Q: The target is a bacterial monooxygenase: MILISMIQNPPESAKEMVKRSMQMPRLPEFIKTRGPYVASVVGEGIKTLTVYDFEDSKYGEAMKHIGKSLGAFHEVPGFTYSIGVWFRAKDAYEAFGVI

The starting nanobody, numbered sequentially along its chain, is: QVQLVESGGGLVQPGGSLRLSCAASGSTSSIFDMGWYRQAPGEQRESVASMFDNGYAYYADSVKGRFTISRDNAKNTVALQMNSLKPEDTAVYYCHAFVHERGRLHDYWGQGTQVTVSS

Co-folded model of the target and the binder:
Amino acid sequence: MILISMIQNPPESAKEMVKRSMQMPRLPEFIKTRGPYVASVVGEGIKTLTVYDFEDSKYGEAMKHIGKSLGAFHEVPGFTYSIGVWFRAKDAYEAFGVI
Amino acid sequence: QVQLVESGGGLVQPGGSLRLSCAASGSTSSIFDMGWYRQAPGEQRESVASMFDNGYAYYADSVKGRFTISRDNAKNTVALQMNSLKPEDTAVYYCHAFVHERGRLHDYWGQGTQVTVSS
């Protein structure tokens, strides 16, 4: 399963975001991560993208860890997030009836 | 605040079929996924199937090819069509959803519905 998170914060909260991220436990090994990838976007702030890759059968356990990680930033002023499941391209084409 | 209500459980013979249904009510605008977990006596609750708003579906290996999950995003309902039922499928089935609320991801559970597969 491919799960992608995008977190966003204003530049004013960047130090608090770093402080909270340094206090967080590591994710279990079964959750493979890519990134984080960071961009500063004019009018939107700092965006951080992380890709999570794990076996579908571990979805419930994976969400406990990932949800807890996101929860660490909940009260940071201006923090927002999105999280979504993504198809691999081959699987999307079959699911959409293209192949 | 989201409430989940299951229906469609019951007693069925091996090889039979059941259809579970779950309706979400309340603050449903940010439902991330809807799905099903099950728990047999003395066992841990396990994920069975989940449906995401983009049409991605997950199935546990033990139910692939036999169970089909479907979701109506407009009605905030999820259904589980269970075919070729086995005694090992006997459990309480719980509807579950992850919901985005006020910058948090919260999980919600239904009350559960009993599925019994027996001769």

A: All the structures and binding outcomes here are computed predictions, and none comes from a laboratory measurement.

Q: Are D33I and G55S together predicted to make this nanobody a better binder?

A: No, a worse one, so the starting design stays. In CDR1, D33 hydrogen-bonds to the target's Y59, which isoleucine's side chain cannot do. G55 in CDR2 only grazes the target's F87. The variant has no reliable modelled pose, so the lost bond is only a possible cause.

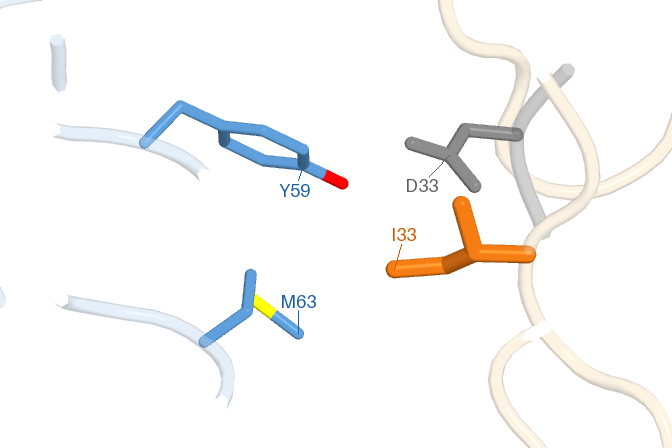
D33I beside the target's Y59 and M63, with the old side chain gray, the new one orange and target residues blue. Here and below, any dashes link polar atoms that lie close in one sampled model; some don't hold up in repeat predictions, and the text doesn't count them.

Q: Do F32D, F52L, Y58R and R104N confer improved recognition of the target?

A: No, predicted recognition worsens. The binder's F32 normally rests on the target's I83 and G84, a nonpolar surface that probably suits aspartate poorly. The variant also replaces F52, which touches the target's M1, Y59 and V85; Y58, against its M1, D56 and S57; and R104, bonded to its H74. Without a dependable pose, the blame cannot be divided.

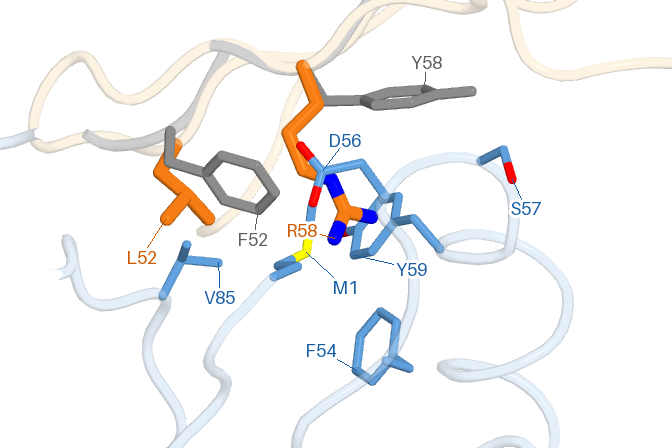
Y58R and F52L laid onto the earlier design's pose, near the target's M1, D56, S57, Y59 and V85.

Q: Evaluate the effect of F32I, Y56F, F98L and G103S on affinity.

A: Predicted affinity decreases, and the complex cannot be modelled with confidence. Y56F removes the hydroxyl that bonds to the target's D56. F32I and F98L take away rings that lie on the target's I83 and M63, respectively, while G103 has little contact to lose. Any of the mutations could contribute.

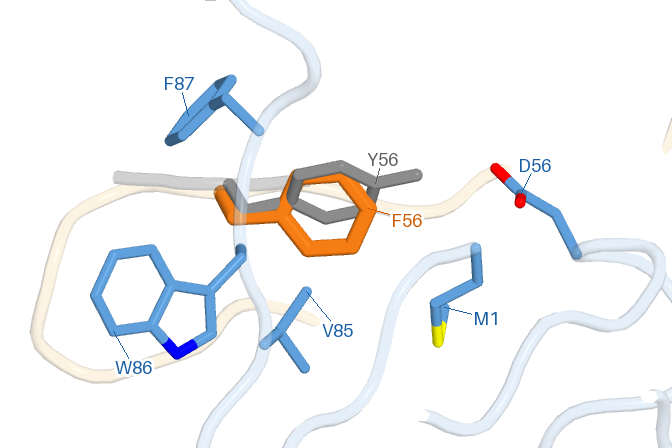
Y56F laid onto the earlier design's pose, near the target's M1, D56, V85 and F87.

Q: Consider F32L, F52G, Y56P and G103D. Do they raise, lower or preserve binding?

A: They lower predicted binding, leaving no trustworthy pose. The aromatic side chains at binder positions 32, 52 and 56 all go, plausibly uncovering the target's stretch from I83 to F87. Proline also constrains the CDR2 backbone. In this company, little can be learned about G103D.

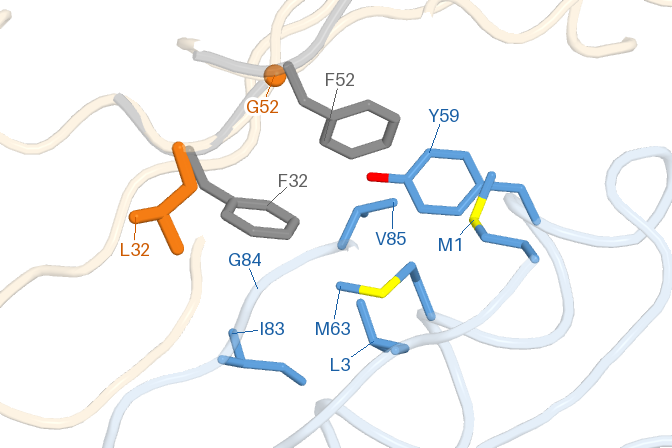
F32L and F52G laid onto the earlier design's pose, near the target's M1, Y59, I83, G84 and V85.

Q: Do Y56F and F98V make it a better binder?

A: No, it is predicted to be a worse one. Phenylalanine keeps the ring at position 56 but cannot hydrogen-bond to the target's D56, and valine may be too short to reach the target's M63 from CDR3. Both are inferences from the starting complex, since this variant's placement is uncertain.

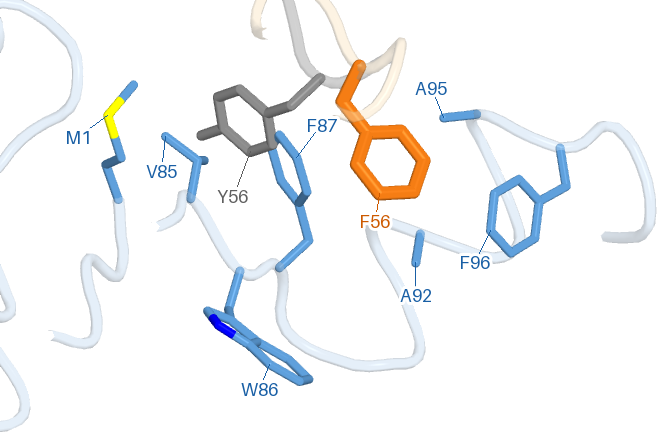
Y56F with the target's M1, V85, F87 and A95.

Q: Do D33S and F52V improve recognition?

A: Yes, predicted recognition improves greatly, and this becomes the best design so far. The binder's S33 keeps the hydrogen bond to the target's Y59 and now nestles against it too. V52 touches the target's V85, giving up the old ring's contacts with M1 and Y59. Elsewhere, the binder's F32 gains the target's L3 and its F98 gains G60 and K64, though its Y58 leaves M1. Smaller side chains may let the surfaces settle closer, but neither mutation is tested alone.

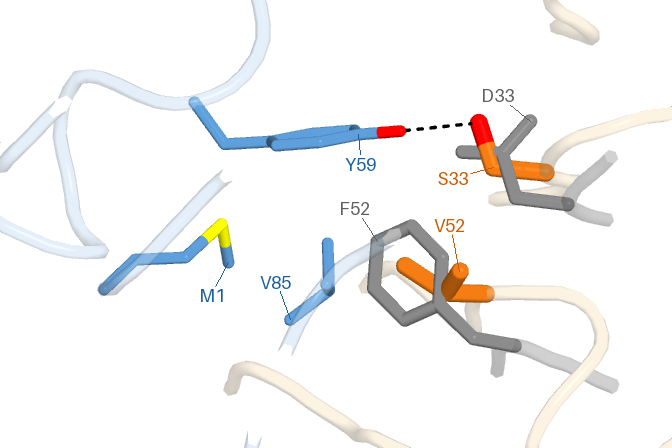
F52V and D33S with the target's M1, Y59 and V85.

Q: Evaluate the effect of Y58M, F98Y, E101R and G103D on the affinity of that design.

A: Predicted affinity increases, and all four are carried forward. Where glycine offered almost nothing, D103 in CDR3 hydrogen-bonds to the target's H74 and the backbone of E75, and touches F79. The flexible M58 lies against the target's M1, D56 and Y59, whereas tyrosine met D56 and S57. Y98 keeps only the target's M63, R101 merely brushes its Y81, and the binder's N54 loses a bond to the backbone of the target's V85. The new bonds from D103 are an attractive explanation, but the gain belongs to the set.

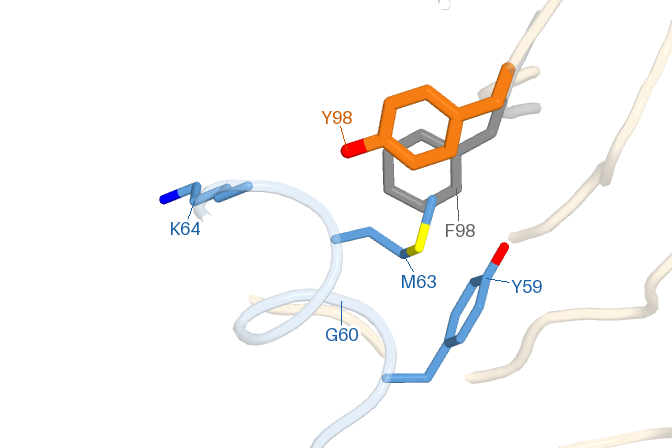
F98Y with the target's Y59, G60, M63 and K64.

Q: Consider S33N and Y59F, both on the binder. Do they raise, lower or preserve binding?

A: They lower it in the prediction, so neither is kept. N33 still hydrogen-bonds to the target's Y59 but lacks serine's close packing, and the neighbouring F32 loses the target's M63. The binder's own position 59 only skims the target's D56 and S57 with either ring. Asparagine may be slightly too bulky here, which would fit the earlier gain when aspartate gave way to serine.

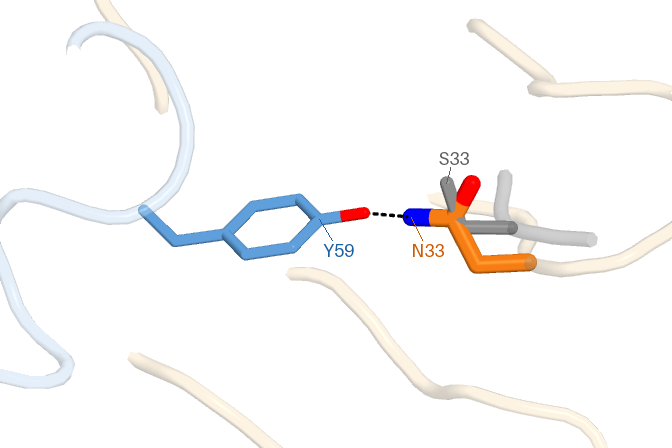
S33N beside the target's Y59.

Q: Do S33L, V52F, Y56F and D103G make a better binder?

A: No, a far worse one is predicted, with no convincing pose. The variant removes the side-chain groups that hydrogen-bond from S33 to the target's Y59, from Y56 to its D56, and from D103 to its H74 and E75. It also returns bulk to position 52. The combined loss of polar anchors is a likely cause.

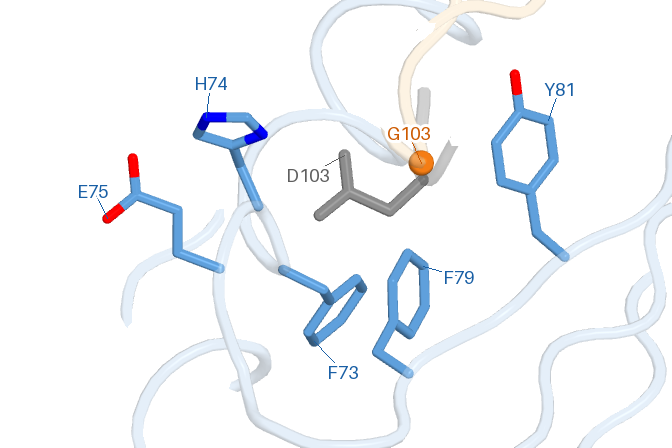
D103G with the target's H74, E75, F79 and Y81.

Q: Do N54F and R104L confer improved recognition?

A: Yes, modelled recognition improves, making this the best design so far. N54 in CDR2 was hardly in contact, whereas F54 lies on the target's V85, F87 and I99, a hydrophobic patch well suited to a ring. The binder's Y56 also gains the target's A95, while its V52 leaves V85. Like arginine, L104 rests against the target's H74 and bonds to Y81 through its backbone. The new ring offers the more visible explanation, although the mutations come together.

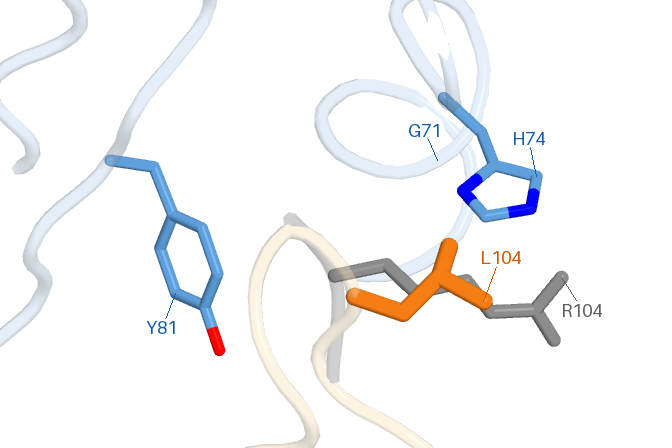
R104L with the target's G71, H74 and Y81.

Q: Evaluate the effect of Y56F and Y98L on affinity.

A: Predicted affinity decreases sharply. F56 loses the hydrogen bond to the target's D56 and the packing on D56 and A95, keeping only F87. Nearby, the binder's F54 comes away from the target's V85 and F87. L98 still reaches the target's M63, so the visible damage is mostly in CDR2. This suggests that the Y56 hydroxyl helps position the loop, though Y98L may also cost something.

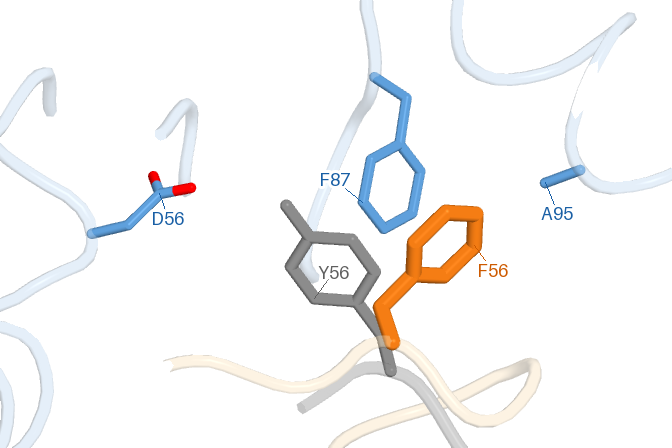
Y56F with the target's D56, F87 and A95.

Q: Consider F32Q and S33I. Do they raise, lower or preserve binding?

A: They lower predicted binding greatly, and no clear pose emerges. Glutamine puts a polar group where F32 covers the target's M63, I83 and G84. Isoleucine puts a branched hydrocarbon where S33 bonds to the target's Y59. Each CDR1 position probably gets the opposite of the chemistry it needs.

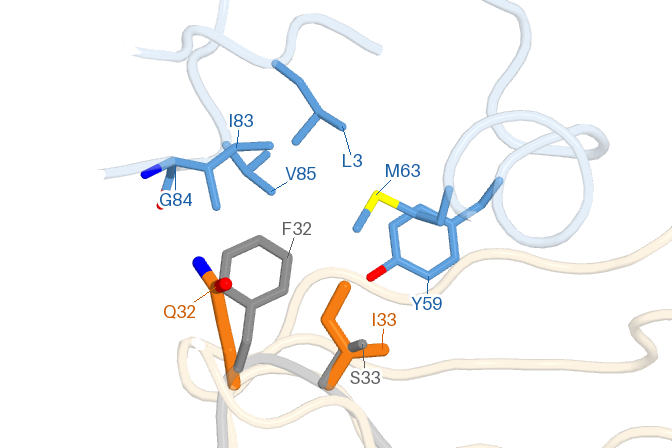
F32Q and S33I laid onto the earlier design's pose, near the target's Y59, M63, I83 and G84.

Q: Do the binder mutations Y59D and L104I make it a better binder?

A: No, the prediction is for a worse one. I104 retains leucine's contacts with the target's H74 and Y81 and adds G71, while position 59 stays at the fringe, by the target's S57. These local contacts do not explain the decline. There is a shift in CDR2, where F54 leaves the target's V85 and Y56 leaves its A95, but other contacts form in exchange.

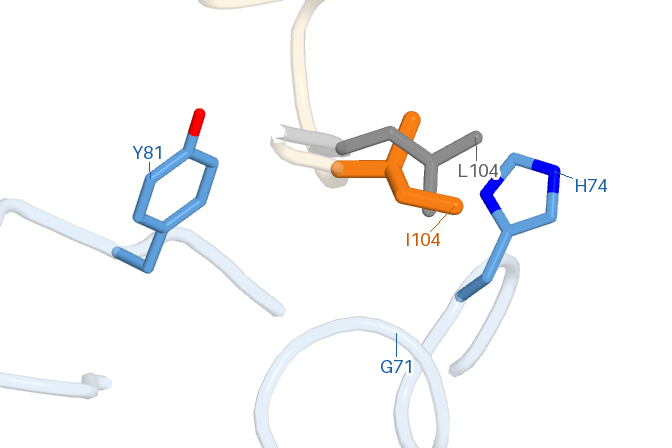
L104I with the target's G71, H74 and Y81.

Q: Do F32E and S33E improve recognition?

A: No, predicted recognition worsens severely, and the binder's position becomes uncertain. Burying a charge against the target's M63 and I83 is likely to be costly. Glutamate at position 33 could accept a hydrogen bond from the target's Y59, but it may be too long for the space serine occupies.

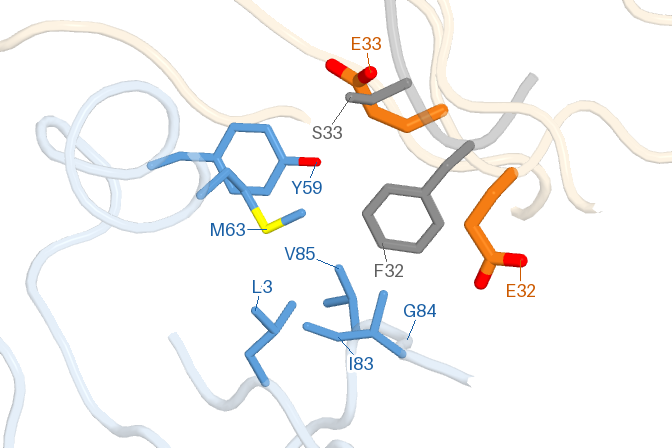
F32E and S33E with the target's Y59, M63, I83 and G84.

Q: Evaluate the effect of Y98F and H100R on affinity.

A: Computed affinity decreases. F98 touches more of the target than tyrosine does, adding Y59 and K64 to M63. However, H100 both hydrogen-bonds to the target's Y81 and packs against it, and R100 scarcely reaches it. The binder's L105 stops packing there too, though its R101 gains a backbone bond. A looser fit around Y81 may outweigh the additions.

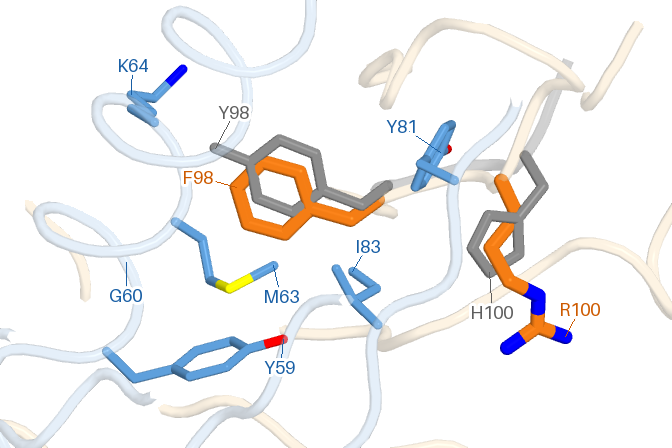
Y98F and H100R with the target's Y59, M63, K64 and Y81.

Q: Consider S33M and Y56F. Do they raise, lower or preserve binding?

A: They lower it steeply in the prediction, with no reliable pose. Both remove a hydroxyl, from S33 facing the target's Y59 and from Y56 facing its D56, and methionine adds bulk as well. Every variant containing Y56F has fared worse, although it has always had company.

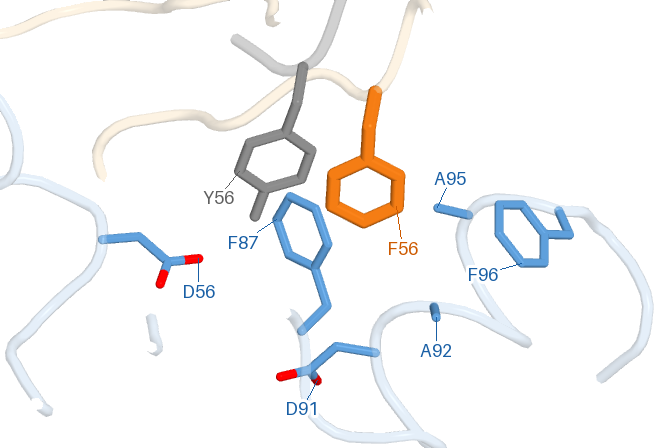
Y56F with the target's D56, F87 and A95.

Q: Do Y98V and L104R make a better binder?

A: No, a much worse one is expected. V98 only just reaches the target's M63, where tyrosine packed against it. R104 makes the same contacts as leucine, but the rest of CDR3 shifts: H100 loses its bond to the target's Y81, and D103 loses the target's E75 and F79. The binder's L105 gains the target's L70 and I83, evidently without compensating. The ring at position 98 may help support the loop.

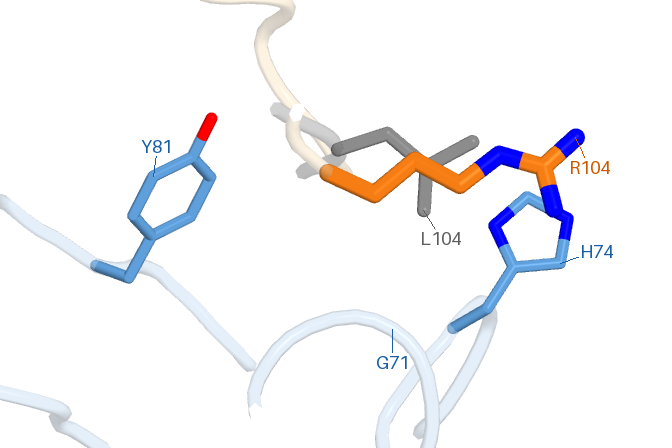
L104R with the target's G71, H74 and Y81.

Q: Do R101T, R102P, L104R and L105F confer improved recognition?

A: No, predicted recognition worsens greatly. T101 and P102 form backbone bonds to the target's Y81, which the arginines only brushed, and R104 keeps leucine's contacts. F105 spreads over the target's M63, G67, L70 and Y81 but loses the backbone bond L105 made to Y81. The hydrogen bonds from the binder's H100 to Y81 and its D103 to the target's H74 also disappear. Extra packing seems a poor exchange for that arrangement.

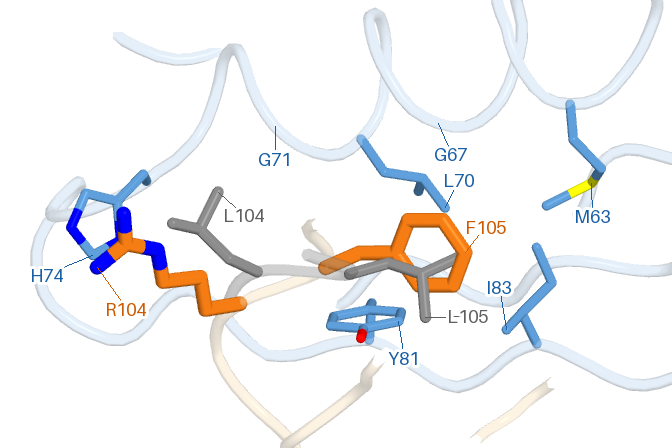
L105F and L104R with the target's M63, G67, L70, H74 and Y81.

Q: Which design is best overall?

A: It is the one carrying D33S, F52V, N54F, Y58M, F98Y, E101R, G103D and R104L. It is predicted to bind far better than the start, with a confidently modelled interface.

Its sequence is: QVQLVESGGGLVQPGGSLRLSCAASGSTSSIFSMGWYRQAPGEQRESVASMVDFGYAMYADSVKGRFTISRDNAKNTVALQMNSLKPEDTAVYYCHAYVHRRDLLHDYWGQGTQVTVSS

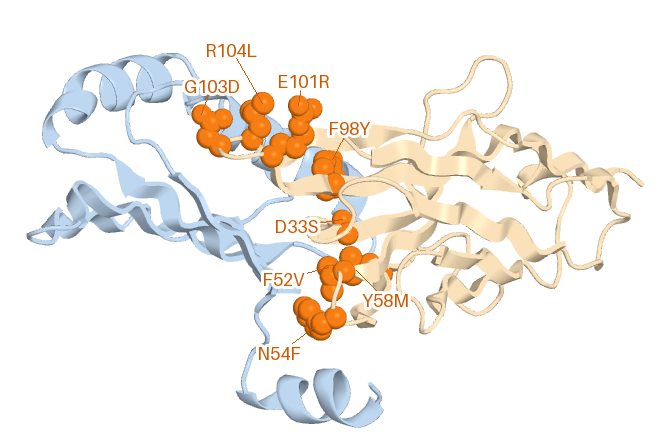
The final complex, with the target pale blue, the binder pale orange and side chains that differ from the start as orange spheres.

Q: What does this target want from a binder?

A: The predictions favor hydrophobic cover held in place by well-positioned hydrogen bonds, though the role of each position is inferred from grouped mutations. In CDR1, they favor phenylalanine at 32 over the target's M63, I83 and G84, and a small hydroxyl at 33 for its Y59. In CDR2, they favor a compact residue at 52, a ring at 54 on the target's V85, F87 and I99, tyrosine at 56 bonding to its D56, and methionine at 58 against its M1 and Y59.

In CDR3, they favor an aromatic residue at 98 on the target's M63, histidine at 100 for its Y81, and aspartate at 103 for its H74 and E75. Leucines at 104 and 105 complete the site, with backbones that bond to the target's Y81.

The changes to avoid, by these predictions, are replacing the ring at 32, enlarging position 33, removing the hydroxyl at 56, shrinking position 98, and adding CDR3 packing at the expense of the existing hydrogen bonds to the target's H74 and Y81.